Target, adenosylcobinamide kinase from Bacillaceae: MQLVVGGAYSGKRKLVKAQYRKHSWLTAYEGDLLCDWKTSWAENSTLILEGWEIWIANELKKMDDDVEIRKRFQSLINDLKVKEQKRNDTIVIIMLEVGRGIVPINKEERRVRDLLGWLLQDVANHANDVQYVWHGLAKKIK

Starting binder, a nanobody: QVQLVESGGGLVQAEGSLRLSCLVSGDVSLSVIFGWYRQAPGKQREFVARIADKDEIVYADSVRGRFTISKDNSKKTLYLQMGSLQPEDTAVYYCRLKSGETYWGQGTQVTVSS

Predicted complex (target, then binder):
């Protein structure tokens, strides 16, 4: 499992596309549903998952139980890891780096920020490779 | 090359019905997700409904019970039956196909008058 993290417009998508010849994209920016990750994953391809802040925001609109939402995302990360190992393919998780030192005033935005920050830590613990992308350049962190 | 062409849009009165069609041309791989999305003026494109392999269907909460997605594989056509239409359903409706890659139609306008 590979984690690619960086700010908006840092070049994360372009870097990931250059690394993988055959890829299957699941992107919340185009309205993809996270539950479709198995069906979207073509044979002998890298599965790429992006827009986690949008998927988190959508779950937060549905329920006011952040602990249950965290449990659901944790279960999903475990399932992704298991399926990756069975298929001998790669899963790439692209995550937005949350703004440093600026706490959103809006309660809903704070909940998204907090859950995204927690999910980033959980994914980083499961990932075999972590890259930070800055100005189109990648730095291996793990 | 895969191409998607929507049709069946138009002007309809509130509480009315409309059926959208999406003709798929070109070669389409296995493991396909067909969907309908919409974009109202000044808003982001939003999910409406999708149908996956084995006819697994998901609806957006705003359309559940009013809209029905279906497909006819022999005609390579995706349908959206829209009932109990309201002015807030006014948007450009897009057909989408996902099969590893994502394909979009050009859209068809639906206008619901009060």
């Amino acid at each position: 499992m590979q984690l690619v993290v960086g700010g908006a417009y840092s070049g994360k998508r372009k870097l990931v596309k250059a690394q993988y010849r055959k890829h299957s994209w699941l992107t919340a920016y185009e309205g993809d549903l996270l539950c479709d990750w198995k069906t979207s994953w073509a044979e002998n391809s890298t599965l790429i998952l992006e827009g986690w802040e949008i998927w988190i925001a959508n779950e937060l609109k549905k329920m006011d139980d952040d602990v249950e939402i965290r449990k659901r995302f944790q279960s999903l990360i475990n399932d992704l890891k298991v399926k990756e190992q069975k298929r001998n393919d790669t899963i790439v998780i692209i995550m937005l780096e949350v703004g440093r030192g600026i706490v959103p005033i809006n309660k809903e935005e704070r909940r998204v920020r907090d859950l995204l920050g927690w999910l980033l830590q959980d994914v980083a613990n499961h990932a075999n490779d972590v890259q930070y992308v800055w100005h189109g350049l990648a730095k291996k962190i793990k | 090359q895969v191409q998607l062409v929507e049709s069946g849009g138009g002007l309809v009165q509130a509480e009315g019905s409309l059926r959208l069609s999406c003709l798929v041309s070109g070669d389409v791989s296995l493991s396909v997700i067909f969907g309908w999305y919409r974009q109202a003026p000044g808003k982001q494109r939003e999910f409406v409904a999708r149908i996956a392999d084995k006819d697994e269907i998901v609806y957006a909460d705003s359309v559940r019970g009013r809209f029905t997605i279906s497909k006819d594989n022999s005609k390579k056509t995706l349908y959206l039956q829209m009932g109990s239409l309201q002015p807030e359903d006014t948007a450009v409706y897009y057909c989408r196909l996902k099969s590893g890659e994502t394909y979009w139609g050009q859209g068809t306008q639906v206008t619901v008058s009060s």

The site is an acidic target loop, including E30, G31, D32, L33 and D36, between a strand (W25 to T27) and a helix bearing T39 and S40. Numbering is sequential along each chain, without an antibody scheme. All structures and outcomes here are computed rather than measured.

At the start, binder R96 and K98 in CDR3 form salt bridges with target D32, and binder R50 in CDR2 pairs with target D36. Binder I33 in CDR1 rests against target D36 and T39, while framework Y37 and F47 meet target G31 and L33. Each mutant is made from, and compared with, the best design so far, called the incumbent.

## Mutant 1

Problem: Judge the F34M/V58K/T102I variant: does predicted binding to the target drop?

Solution: No, it climbs, and this mutant becomes the incumbent. In CDR2, K58 keeps valine's contact with target L33 and also reaches C35. In CDR3, I102 packs against target E30, where threonine had no steady contact, and binder R96 and W104 gain hydrogen bonds to that glutamate. Binder position 34 makes no lasting contact either way. The added packing may help, but the three mutations share the credit here.

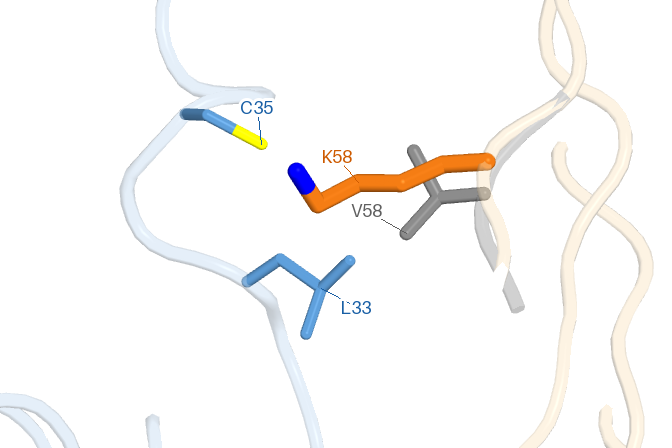
V58K beside target L33 and C35, with the old side chain gray, the new one orange and target residues blue. Dashes in these pictures mark polar contacts in a single prediction; the text follows the consensus of the predictions, so the two can differ.

## Mutant 2

Problem: Categorise R96E: affinity-enhancing, affinity-reducing, or affinity-neutral?

Solution: Strongly affinity-reducing, by prediction. Binder R96 pairs with target D32 and hydrogen-bonds to the E30 backbone, whereas the mutant has no reliable docked arrangement. A negative charge facing this acidic loop probably turns attraction into repulsion.

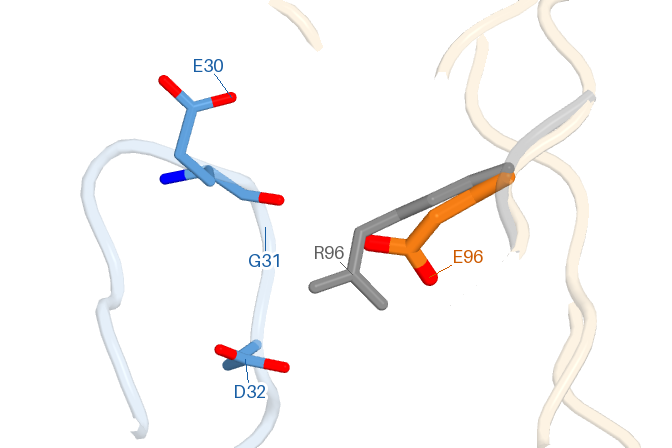
R96E overlaid on the incumbent's pose, near target E30, G31 and D32.

## Mutant 3

Problem: Would you expect S31V to destabilise the binder–target complex?

Solution: No, the complex is predicted to be stabilised, and S31V is carried forward. Neither serine nor valine at this CDR1 position steadily touches the target. Nearby, binder V32 takes over from I33 in packing against target T39. The loop may settle differently, but the contacts do not clearly explain the gain.

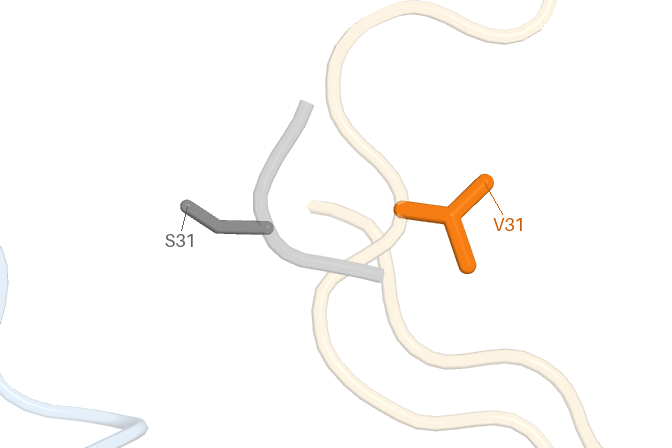
S31V with the old binder overlaid on the new pose and no target residue close enough to draw.

## Mutant 4

Problem: What is the predicted binding consequence of D53K?

Solution: None. In CDR2, D53 only grazes target T39, and lysine packs against it more fully. Reversing the charge beside this neutral residue leaves the result about the same, so the incumbent keeps D53.

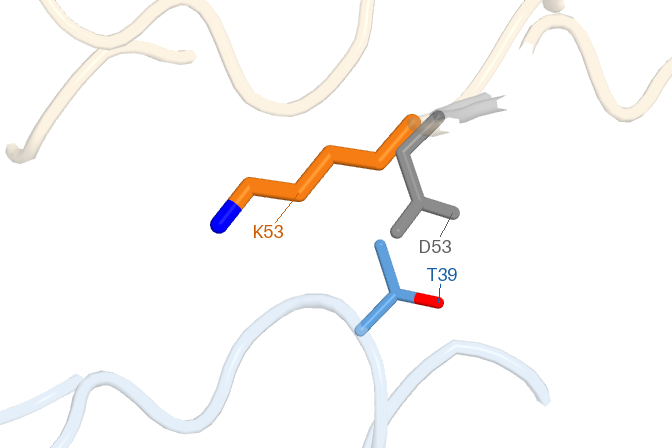
D53K beside target T39.

## Mutant 5

Problem: Is complex formation with the target favoured or disfavoured by V32I/R50M/R96S?

Solution: Heavily disfavoured in the prediction. In the incumbent, V32 touches target T39, while R50 and R96 pair with target D36 and D32. The mutant cannot be placed with confidence. Removing both positive charges is a plausible cause, though the three effects cannot be separated.

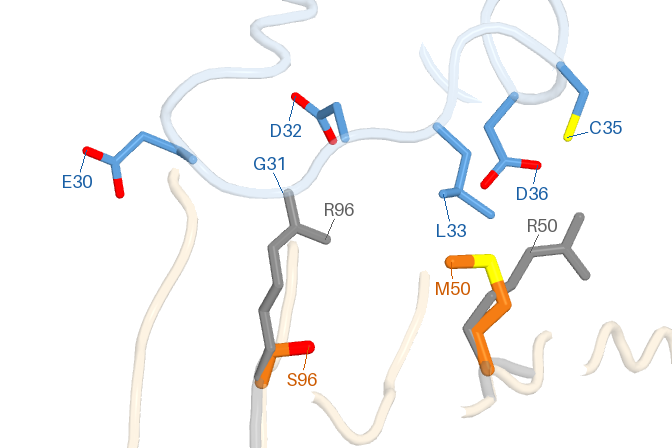
R96S and R50M overlaid on the incumbent's pose, along the target loop including E30, D32 and D36.

## Mutant 6

Problem: Does R96L cost us anything in binding to the target?

Solution: Yes, a great deal of predicted binding is lost. Leucine's side chain can supply neither arginine's salt bridge to target D32 nor its hydrogen bond to the E30 backbone, and no convincing complex emerges. Since leucine is neutral, the trouble at this position seems to go beyond repulsion.

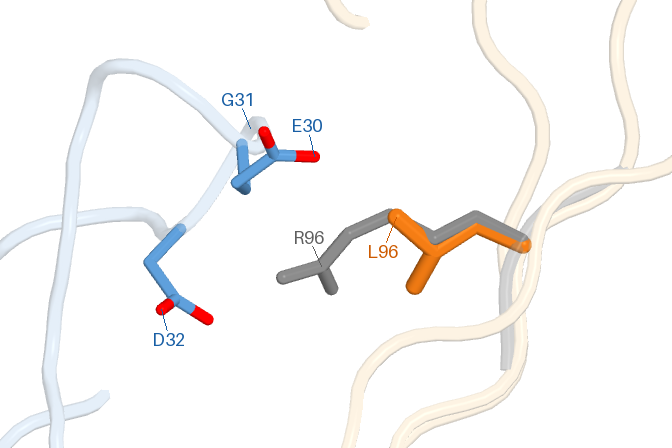
R96L overlaid on the incumbent's pose, near target E30, G31 and D32.

## Mutant 7

Problem: Judge the L30D/V32L variant: does predicted binding drop?

Solution: No, it climbs, and both CDR1 mutations join the incumbent. Binder position 30 has no steady contact before or after. Binder L32 only brushes target T39 and S40, where valine packed against T39, but binder K98 gains a hydrogen bond to target S40. The benefit may be indirect and cannot be assigned to either mutation.

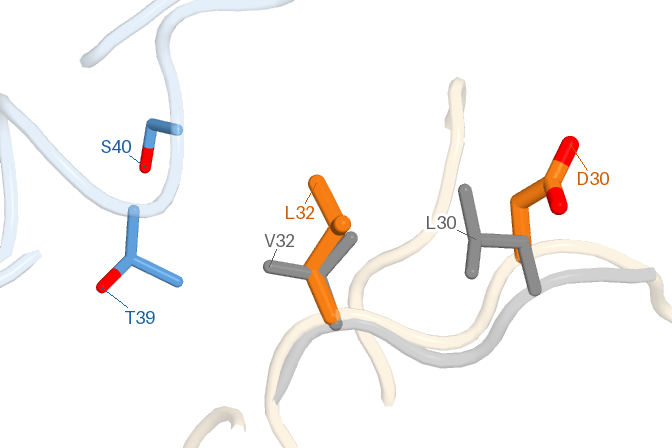
V32L and L30D with target T39 and S40.

## Mutant 8

Problem: Categorise K98N/I102R: affinity-enhancing, affinity-reducing, or affinity-neutral?

Solution: Predicted to be sharply affinity-reducing. Binder K98 bridges to target D32 and hydrogen-bonds to S40 and the W25 backbone, while the shorter asparagine just grazes S40. Binder R102 trades isoleucine's packing on target E30 for salt bridges with E30 and D32 and contact with W25, but lies near the like charge of target R13. Binder Y37, D53 and R96 also lose hydrogen bonds. The new charge pairs apparently cannot repay these losses.

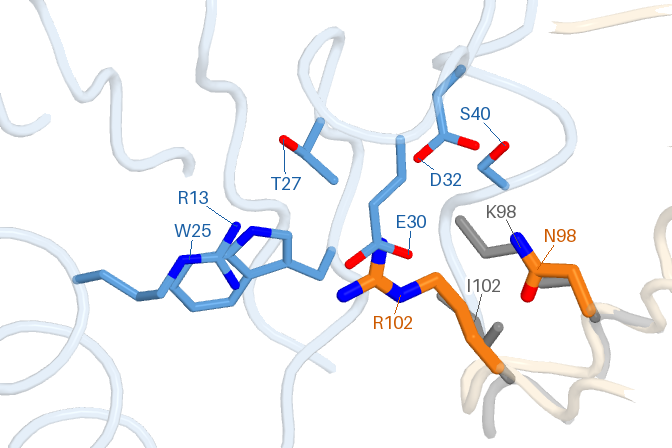
I102R and K98N near target R13, W25, E30, D32 and S40, with the old binder overlaid on the new pose.

## Mutant 9

Problem: Would you expect R50S to destabilise the complex?

Solution: Yes, the modelled complex is destabilised. Serine gives up the salt bridge to target D36 and makes no steady contact. Binder K58 pairs with that aspartate instead but leaves target L33, and binder D53 loses the hydrogen bond and packing it now has with target T39. The lysine seems to compensate only partly.

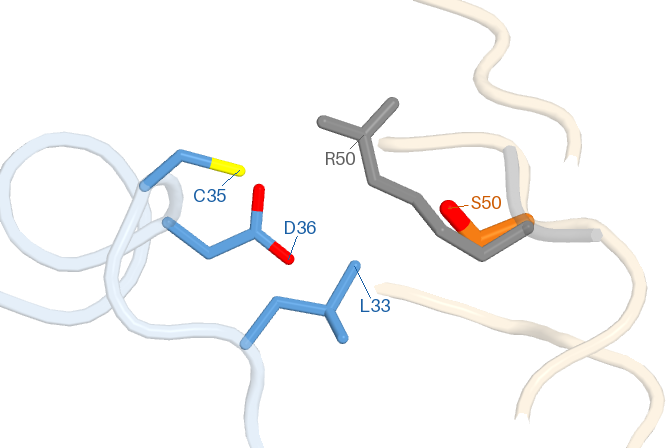
R50S beside target L33, C35 and D36.

## Mutant 10

Problem: What verdict describes the predicted binding consequence of R50Y/D53H?

Solution: Decline. The fall is steep, with no dependable pose. Two CDR2 residues that bonded to target D36 and T39 are replaced by rings. The missing salt bridge and awkward bulk may both contribute.

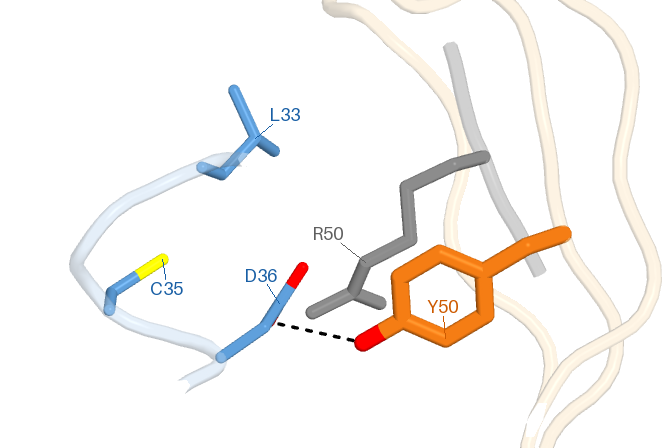
R50Y beside target L33, C35 and D36.

## Mutant 11

Problem: Is complex formation favoured or disfavoured by R50L/D53K?

Solution: Strongly disfavoured, as computed, and the binder's placement is uncertain. Leucine cannot form a salt bridge with target D36. D53K was neutral earlier, but binder D53 then hardly touched target T39 and now hydrogen-bonds to it, so that mutation may no longer be harmless.

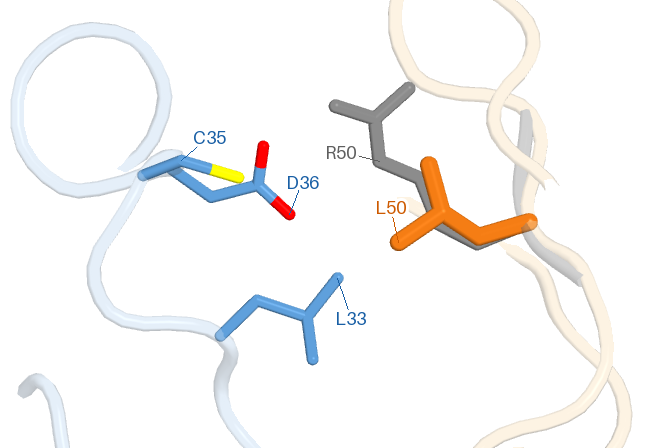
R50L overlaid on the incumbent's pose, near target L33, C35 and D36.

## Mutant 12

Problem: Does I102T cost us anything in binding?

Solution: Yes, predicted binding falls. Restoring the original threonine reduces packing against target E30 to a light touch, and binder K98 loses its hydrogen bond to target S40. This reversion isolates one mutation from the first mutant and suggests that isoleucine's larger nonpolar surface helps seat CDR3.

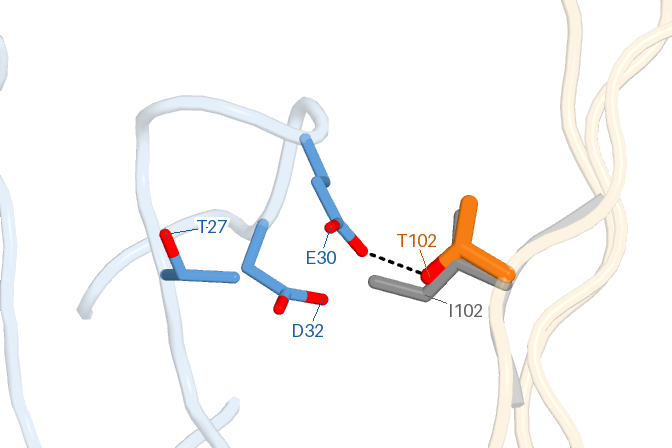
I102T beside target T27, E30 and D32.

## Mutant 13

Problem: Judge the A52Y/I102N variant: does predicted binding drop?

Solution: Yes, it drops a long way, leaving no trustworthy model of the complex. In CDR2, A52 just reaches target T39, and tyrosine may crowd that spot. Polar asparagine may also forfeit isoleucine's packing against target E30. Either or both could be responsible.

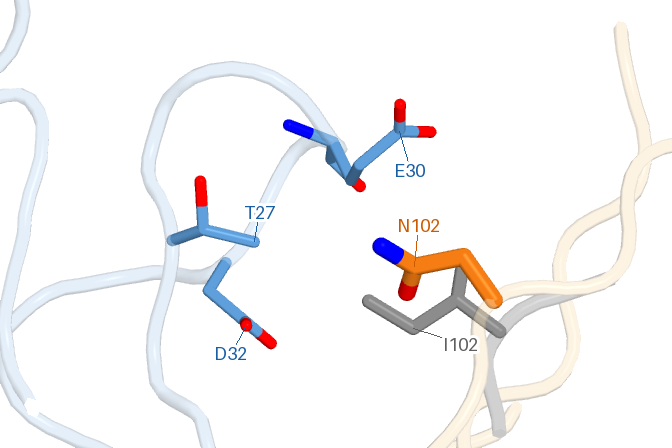
I102N overlaid on the incumbent's pose, near target T27, E30 and D32.

## Mutant 14

Problem: Categorise I33V: affinity-enhancing, affinity-reducing, or affinity-neutral?

Solution: Affinity-reducing, by a large predicted margin. In the current incumbent, I33 lies against both target D36 and T39. Valine, one carbon smaller, only skims D36, and binder D53 loses its hold on target T39. Even a conservative swap appears costly where a close fit supports neighbouring contacts.

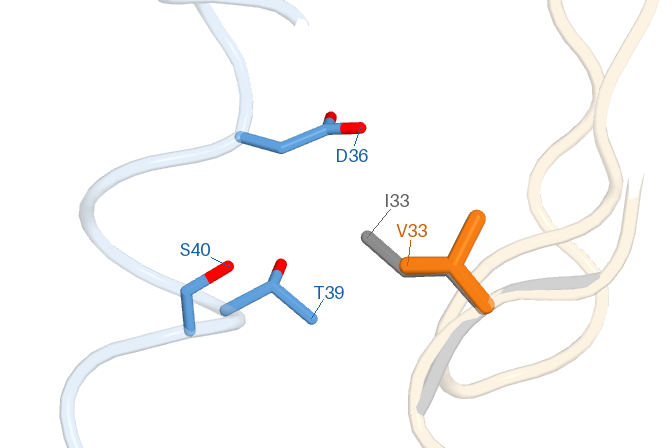
I33V beside target D36, T39 and S40.

## Mutant 15

Problem: Would you expect I102H to destabilise the complex?

Solution: Yes, it is predicted to be greatly destabilised. Histidine packs against target W25 instead of E30. Binder R96 gains a salt bridge to target E30, but binder Y37 and D53 lose their hydrogen bonds to target G31 and T39. The ring seems to fit less well than isoleucine, disturbing the wider interface.

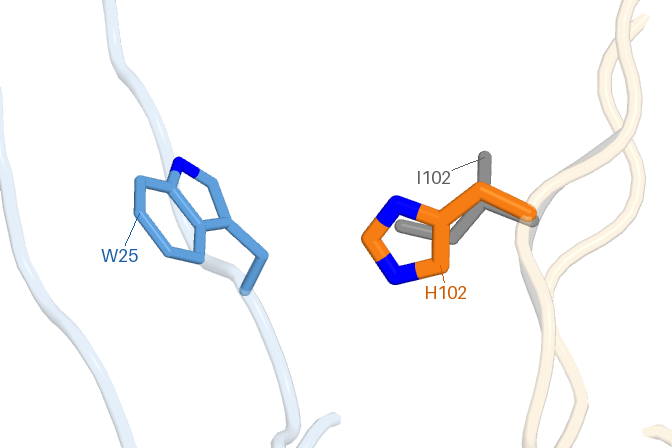
I102H beside target W25, with the old binder overlaid on the new pose.

## Mutant 16

Problem: What is the expected binding consequence of R96G?

Solution: Decline. The loss is large, and no credible pose remains. Glycine has no side chain to replace arginine's contacts with target E30, G31 and D32. Acidic, nonpolar and minimal replacements all fare badly, which suggests that arginine's charge and reach matter.

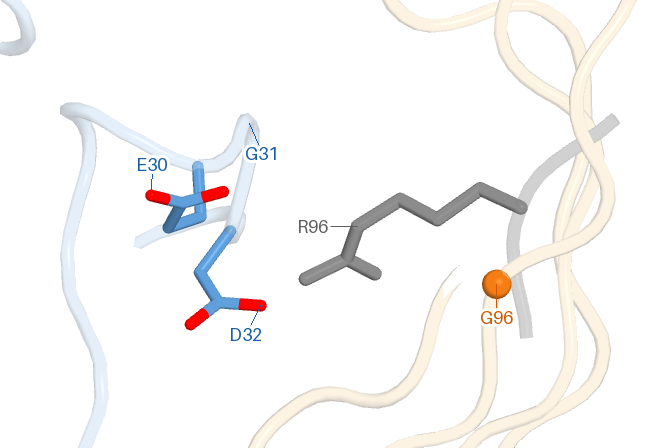
R96G beside target E30, G31 and D32.

## What the target wants

The best design is mutant 7, which carries L30D/S31V/V32L/F34M/V58K/T102I. It has a confidently modelled interface and is predicted to bind far better than the start.

Final sequence: QVQLVESGGGLVQAEGSLRLSCLVSGDVSDVLIMGWYRQAPGKQREFVARIADKDEIKYADSVRGRFTISKDNSKKTLYLQMGSLQPEDTAVYYCRLKSGEIYWGQGTQVTVSS

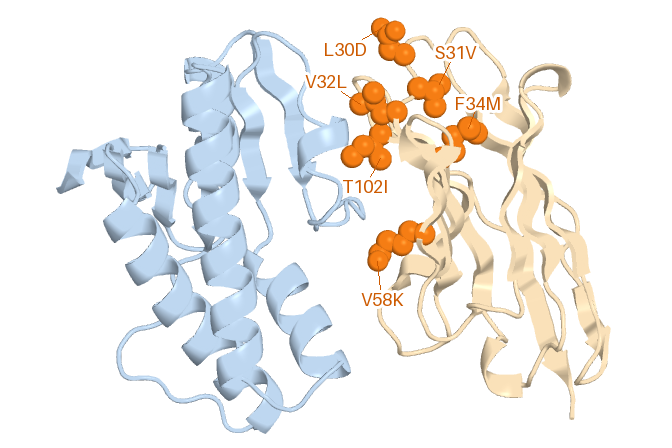
The final complex, with the target pale blue, the binder pale orange and side chains that differ from the start as orange spheres.

The predictions favour long, positive binder side chains facing the acidic loop: R96 and K98 at target D32, and R50 at target D36. Single mutations support both arginines, whereas K98 is changed only alongside another residue. They also favour isoleucine at binder positions 33 and 102, packed against target D36 and T39 and against target E30, respectively.

Around this core, binder Y37, D53 and W104 supply hydrogen bonds, and binder F47 and K58 cover target L33. Binder positions 30 to 32 offer room for predicted gains despite little direct contact.

The changes to avoid are removing the positive anchors, shortening binder I33, and putting a polar side chain at binder position 102. In these predictions, a new salt bridge does not rescue a mutant that gives up established hydrogen bonds and packing.